Substitutions in an antibody Fv against small ubiquitin-related modifier

The binder covers a stretch of β-sheet on small ubiquitin-related modifier (SUMO), along with neighbouring loops and a short helix. The strands present arginines beside a phenylalanine and a valine, the loops are rich in glutamine and acidic residues, and the helix offers a glutamine and a leucine.

Target sequence: MAEEKPKEGVKTENDHINLKVAGQDGSVVQFKINRHTPLSKLMKAYCERQGLSMRQIRFRFDGQPINETDTPAQLATEDDDTIVVFQQQT

Starting antibody Fv: VH: QVQLVQSGAEVKKPGASVKVSCKASGYTSTKYYINWVRQAPRQGLEWMGMILPVSGLTRYAQKFKDRVTMTRDTSTSTVYMELSSLRSEDTAVYYCARLEPIGKGYESLKYWGQGTLVTVSS VL: DIVMTQTPLSLSVTPGQPASISCRSSESLYIKDGLHALYWYLHKPGQPPQLLIYLASKRASGVPDRFSGSGSGTDFTLKISRVEAEDVGVYYCMQDLDLPPTFGGGTKVEIK

All structures and binding effects here come from computation, not measurement. Binder residues are marked heavy or light, and unmarked residues belong to the target. Numbering is sequential along each chain and follows no antibody scheme. Each round is made from, and compared with, the working design, meaning the best so far.

1. Heavy R59Y with light L99F makes predicted binding weaker. In the starting design, heavy R59 in CDR-H2 forms a salt bridge with target D70 and a hydrogen bond to the backbone of P65, while light L99 in CDR-L3 rests against that proline. The variant cannot be placed reliably on the target. Lost charge or crowding by the new rings could be responsible, but their effects cannot be separated. The starting design stays.

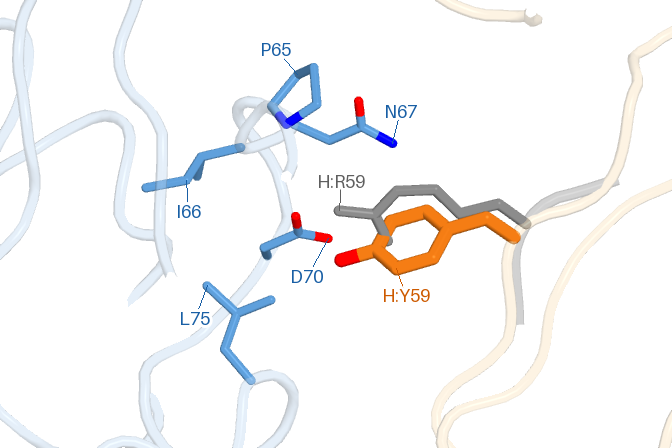
Heavy R59Y laid onto the earlier pose near target P65, N67 and D70, with the old side chain gray, the new one orange and target residues blue. Only one of the repeated predictions is pictured each time, with dashes for its possible hydrogen bonds; the description keeps to bonds found in a majority of the models.

2. With heavy Y33G, light I31L and light D98N, predicted affinity is lower, and none is kept. Beforehand, heavy Y33 in CDR-H1 lies against target Q64, light I31 in CDR-L1 meets F86, and light D98 in CDR-L3 pairs with R58. The new contacts are uncertain. Removing a ring and neutralising a salt bridge seem likelier causes than exchanging isoleucine for its isomer.

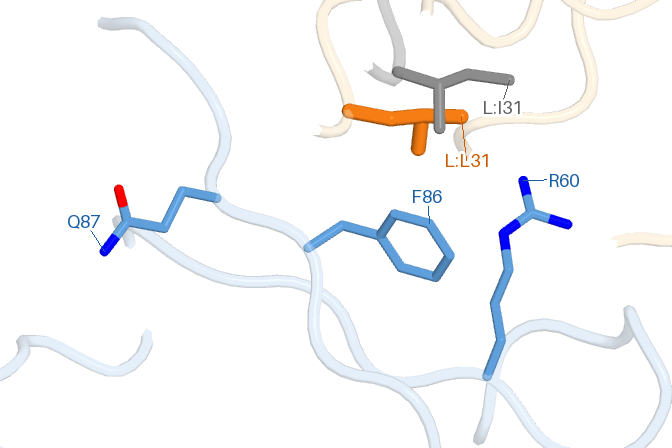
Light I31L with target R60, F86 and Q87.

3. Heavy E107Q, alone in CDR-H3, is predicted to bind more tightly. The glutamate sits against target G63 and hydrogen-bonds to Q64, whereas the glutamine only grazes D62 and Q64, so the contacts do not explain the gain. One possibility is that a neutral amide relieves repulsion from the acidic D62 while keeping nearly the same shape. The substitution enters the working design.

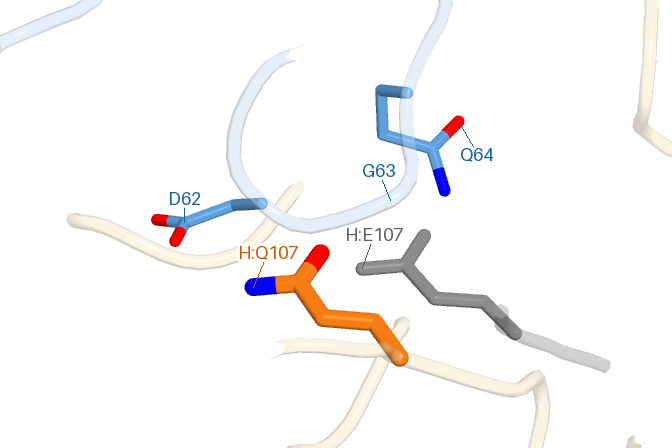
Heavy E107Q beside target D62, G63 and Q64.

4. Heavy L52H and light D96Q leave the design far less likely to bind, by the model. Heavy L52 in CDR-H2 makes hydrophobic contact with L75 on the target helix, and light D96 in CDR-L3 holds R60 through a salt bridge and a backbone hydrogen bond. No dependable arrangement emerges for the variant. A polar histidine may suit L75 poorly, and glutamine cannot balance the charge of R60. Both substitutions are dropped.

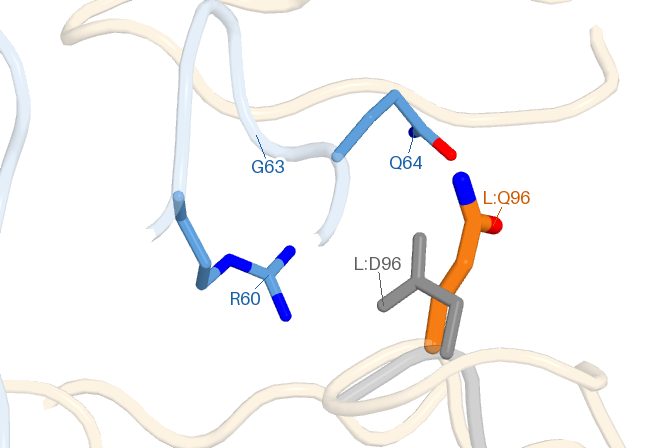
Light D96Q laid onto the earlier pose, with target R60, G63 and Q64.

5. Predicted binding is stronger with light I31L and light K32E, both in CDR-L1. The leucine keeps the isoleucine's backbone hydrogen bond to target Q24 and its packing against R60 and F86. Light K32 only skims G23 and V84, while the glutamate settles against F86. Elsewhere, heavy Q107 gains a hydrogen bond to the D62 backbone, light L97 shifts from F86 to R58, and light E27 loses a hydrogen bond to Q88. An acid may suit this arginine-bearing sheet better than lysine does, though neither substitution is tested alone. Both are carried forward.

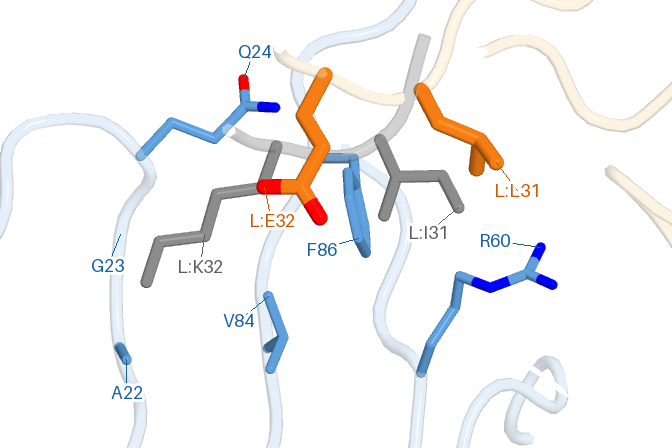
Light I31L and light K32E with target G23, Q24, R60, V84 and F86.

6. Heavy K104S, heavy Y106L and heavy L109I, all in CDR-H3, are together expected to hurt. Heavy K104 has no stable partner, and the serine only brushes target Q24, V84 and F86. Heavy L106 presses on R60 and F86, where the tyrosine lightly touches G63 and F86. Heavy position 109 makes no lasting contact either way. The heavy chain gains packing on D62, Q64 and A76, but light L31 loses its hold on Q24 and R60, and light E27 loses a salt bridge to R58. The new leucine may be competing with CDR-L1 for the same patch. The working design is unchanged.

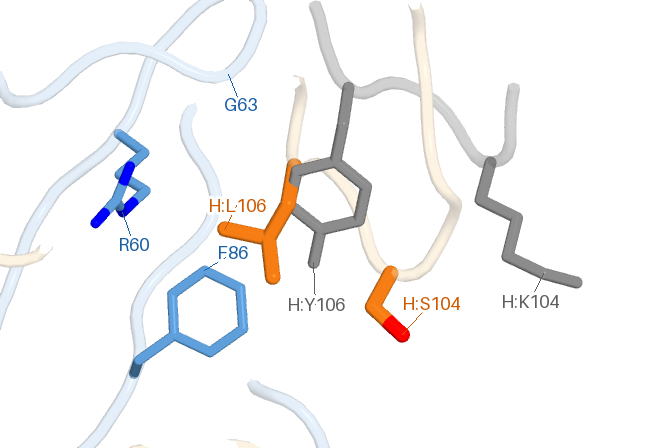
Heavy Y106L and heavy K104S near target R60, G63 and F86.

7. Heavy L52T with heavy R59T gives much lower predicted affinity and is set aside. The original CDR-H2 side chains reach target L75, the P65 backbone and D70, and the variant's placement is too uncertain to read. Threonine is short and uncharged, so it plausibly supplies neither leucine's hydrophobic surface nor arginine's long polar reach.

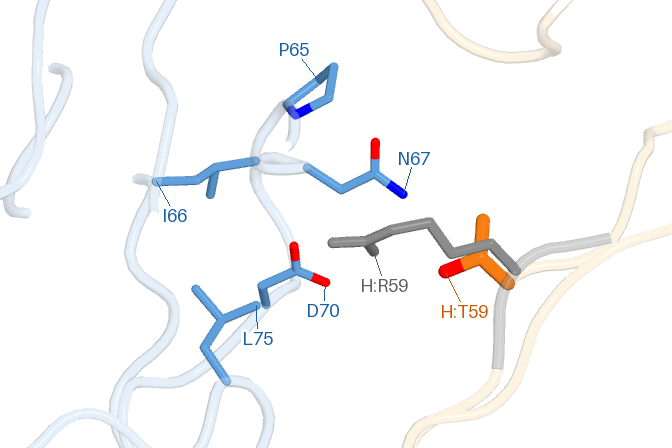
Heavy R59T laid onto the earlier pose, with target P65, N67, D70 and L75.

8. The variant carrying heavy Y33D and light E32D is predicted to bind far more weakly. In the working design, heavy Y33 leans on target Q64 and light E32 on F86. Neither aspartate can be assigned contacts with confidence. As in round 2, a setback accompanies loss of the ring at heavy 33, although shortening light E32 could also pull it off F86. Neither is retained.

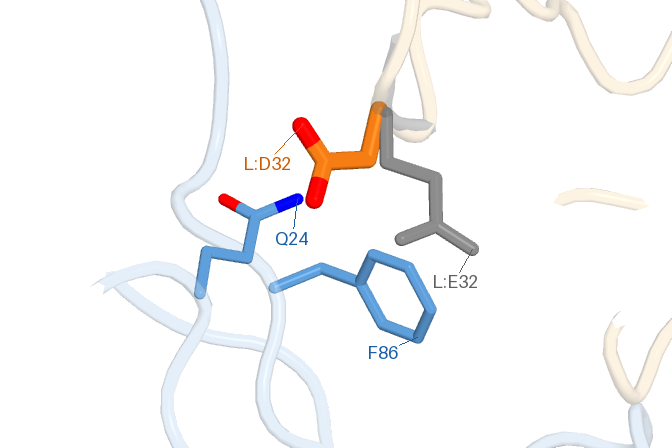
Light E32D laid onto the earlier pose beside target Q24 and F86.

9. Heavy Y33W, heavy L57H and heavy L109I bring higher predicted affinity. Tryptophan takes over the tyrosine's contact with target Q64. In CDR-H2, histidine preserves the leucine's packing on Q74 and adds a hydrogen bond to D70, which a hydrocarbon side chain cannot make. Heavy 109 still has no steady partner. Heavy M50 and heavy R59 gain contacts with Q64, and heavy P101 with D62, while heavy Q107 loses its bond to the D62 backbone and light D98 its packing on R58. Fuller engagement of Q64 and D70 is a plausible cause, but the credit belongs to the set, and all three join the working design.

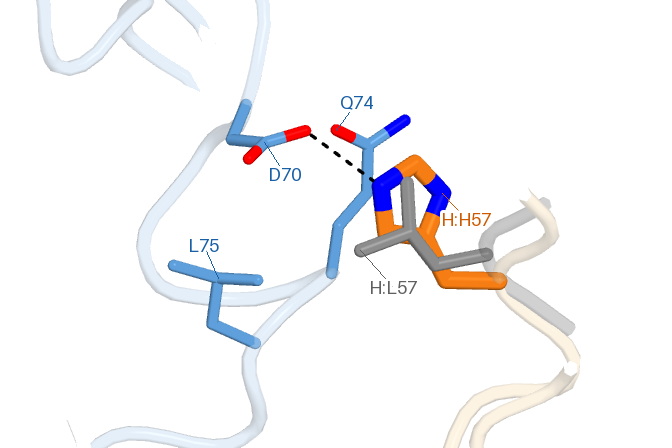
Heavy L57H with target D70, Q74 and L75.

10. Light D98E leaves predicted binding about the same. Both acids form the salt bridge with target R58, and the longer glutamate also lies along the arginine. This suggests that charge matters more here than exact length. The working design keeps aspartate.

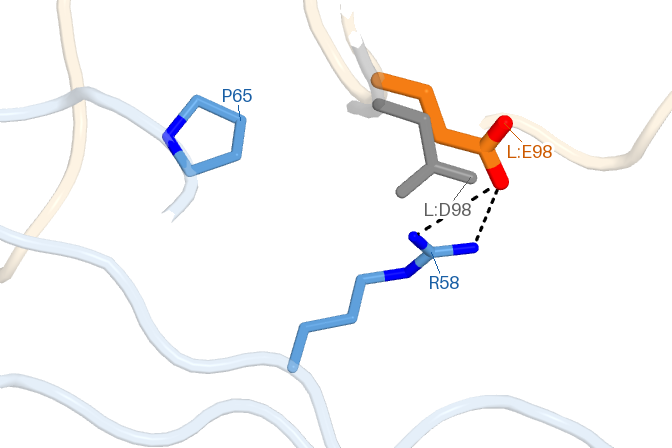
Light D98E beside target R58 and P65.

11. With heavy K31S, heavy L99N and light L97N, predicted binding is much weaker. Heavy K31 in CDR-H1 forms a salt bridge with target E78, heavy L99 in CDR-H3 contacts Q64, and light L97 in CDR-L3 rests on R58 while its backbone hydrogen-bonds to R60. The model finds no trustworthy fit for the variant. Small polar replacements probably give up both the charge pair and the leucine packing, in unknown shares. All three are discarded.

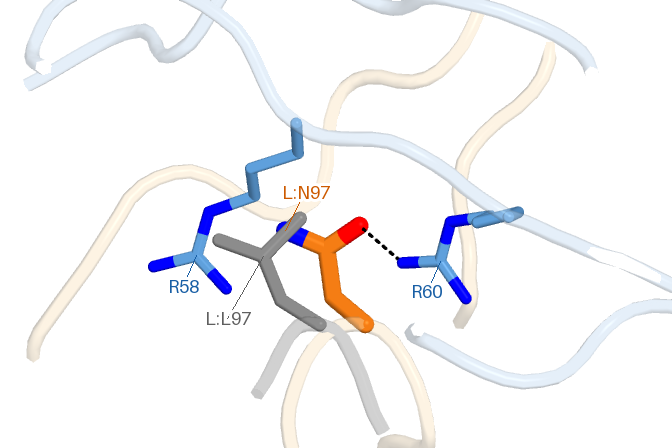
Light L97N with target R58 and R60.

12. Heavy R59Y paired with heavy G105L leaves predicted affinity essentially level. The tyrosine hydrogen-bonds to target D70 and lies against it, replacing arginine's salt bridge there and its bonds to Q64 and P65. In CDR-H3, leucine retains glycine's backbone bond to R60 and adds packing on R60, V84 and F86. Heavy K104 gains contacts with G63 and T82, and light L97 with F86, but heavy L99, heavy Y106 and heavy Q107 lose contacts with Q64, F86 and G63 respectively. Gains and losses may cancel. Tyrosine at heavy 59 thus appears tolerable in this setting, so round 1 cannot simply be blamed on it. The working design stands.

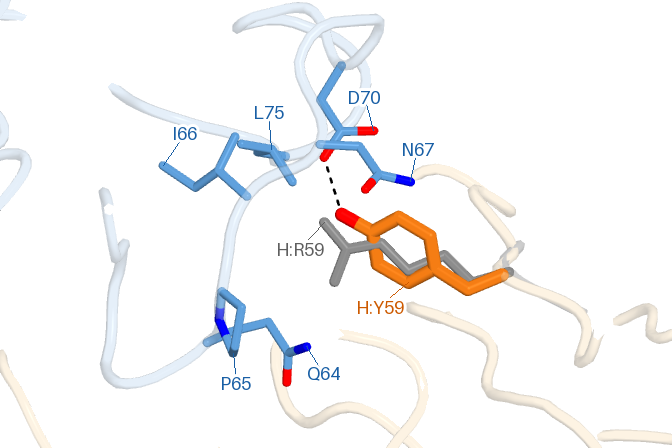
Heavy R59Y among target Q64, P65, N67 and D70.

13. Heavy K104S and light L99T make the design more likely to bind, by the model. The lysine has only glancing contact with target V84 and F86, whereas the serine forms backbone-to-backbone hydrogen bonds with D62 and G63. Threonine trades light L99's packing on P65 for a faint touch on P65 and N67, and heavy Q107 loses hydrogen bonds to G63 and Q64. A smaller residue may let CDR-H3 pair with the target loop. The same serine makes no such bonds in round 6, however, so any benefit seems to depend on context, and the threonine may contribute. Both are adopted.

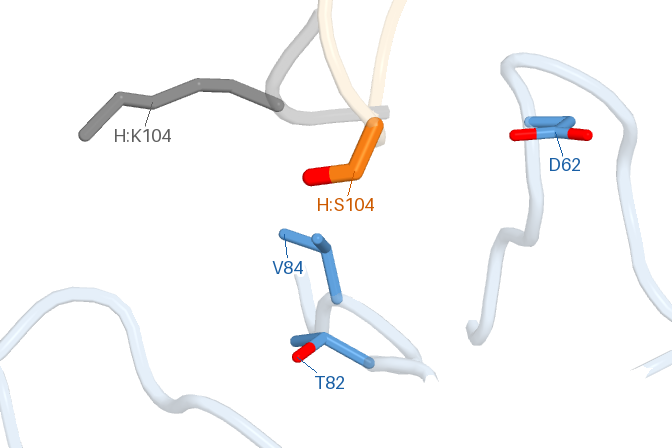
Heavy K104S near target D62, T82 and V84.

14. Light E27D with light D96R is expected to hurt greatly. Light E27 in CDR-L1 scarcely reaches target R58, but light D96 holds R60 by a salt bridge and a backbone hydrogen bond. The variant's binding geometry is unresolved. Setting one arginine against another is the likely problem, which fits the large setback in round 4, where the same acid is removed, though neither round isolates it. The pair is rejected.

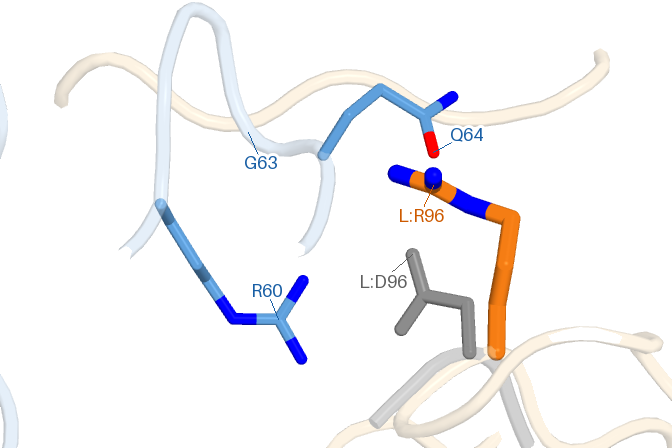
Light D96R with target R60, G63 and Q64.

15. Heavy P101R in CDR-H3 is predicted to bind about as tightly as the working design. Proline rests against target D62, and arginine forms a salt bridge with it. Heavy Q107 also gains contact with D62, but heavy S104 loses its backbone pairing with D62 and G63, and heavy R59 its hydrogen bond to Q64. The new charge pair seems only to replace what it displaces, and proline stays.

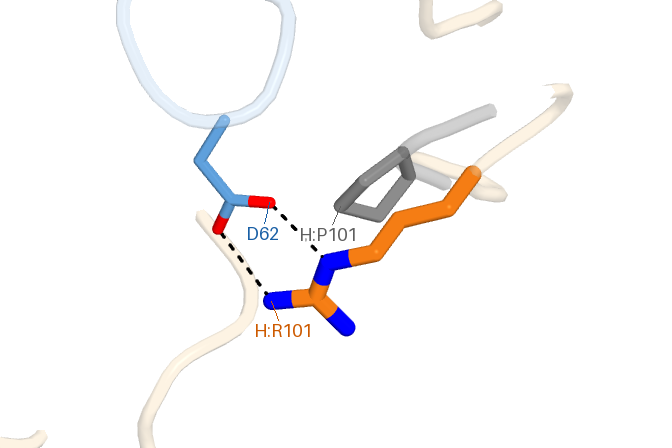
Heavy P101R beside target D62.

The best design overall comes from round 13. It carries heavy Y33W, L57H, K104S, E107Q and L109I, with light I31L, K32E and L99T. Its predicted binding is much stronger than that of the starting design, and its interface is modelled with confidence.

Final sequence: VH: QVQLVQSGAEVKKPGASVKVSCKASGYTSTKYWINWVRQAPRQGLEWMGMILPVSGHTRYAQKFKDRVTMTRDTSTSTVYMELSSLRSEDTAVYYCARLEPIGSGYQSIKYWGQGTLVTVSS VL: DIVMTQTPLSLSVTPGQPASISCRSSESLYLEDGLHALYWYLHKPGQPPQLLIYLASKRASGVPDRFSGSGSGTDFTLKISRVEAEDVGVYYCMQDLDTPPTFGGGTKVEIK

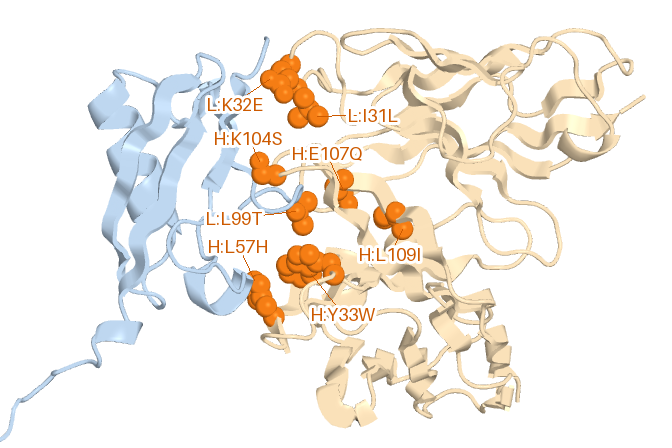
The whole final complex, with the target pale blue, the binder pale orange and the side chains that differ from the start as orange spheres.

On the target's sheet, the predictions favor acids facing the arginines: light D96 for R60, and aspartate or glutamate at light 98 for R58. Packing surrounds these pairs, with light L97 on R58 and light L31, light E32 and heavy Y106 on F86. Along the helix and nearby loops, they favor hydrophobic heavy L52 against L75, hydrogen-bond donors at heavy 57 and 59 facing D70, and positive heavy K31 opposite E78.

Around the loop from D62 to Q64, the predictions favor neutral glutamine over glutamate at heavy 107, the one gain traced to a single substitution. The favored combinations also have leucine at heavy 99, serine at heavy 104 and an aromatic residue at heavy 33, although the tryptophan is not among the final model's clear contacts. They disfavor combinations that neutralise or reverse the CDR-L3 acids, remove the ring at heavy 33, or put polar residues at heavy 52, heavy 99 or light 97. Extra contacts from CDR-H3 are not by themselves expected to help, since they can displace ones the binder already makes.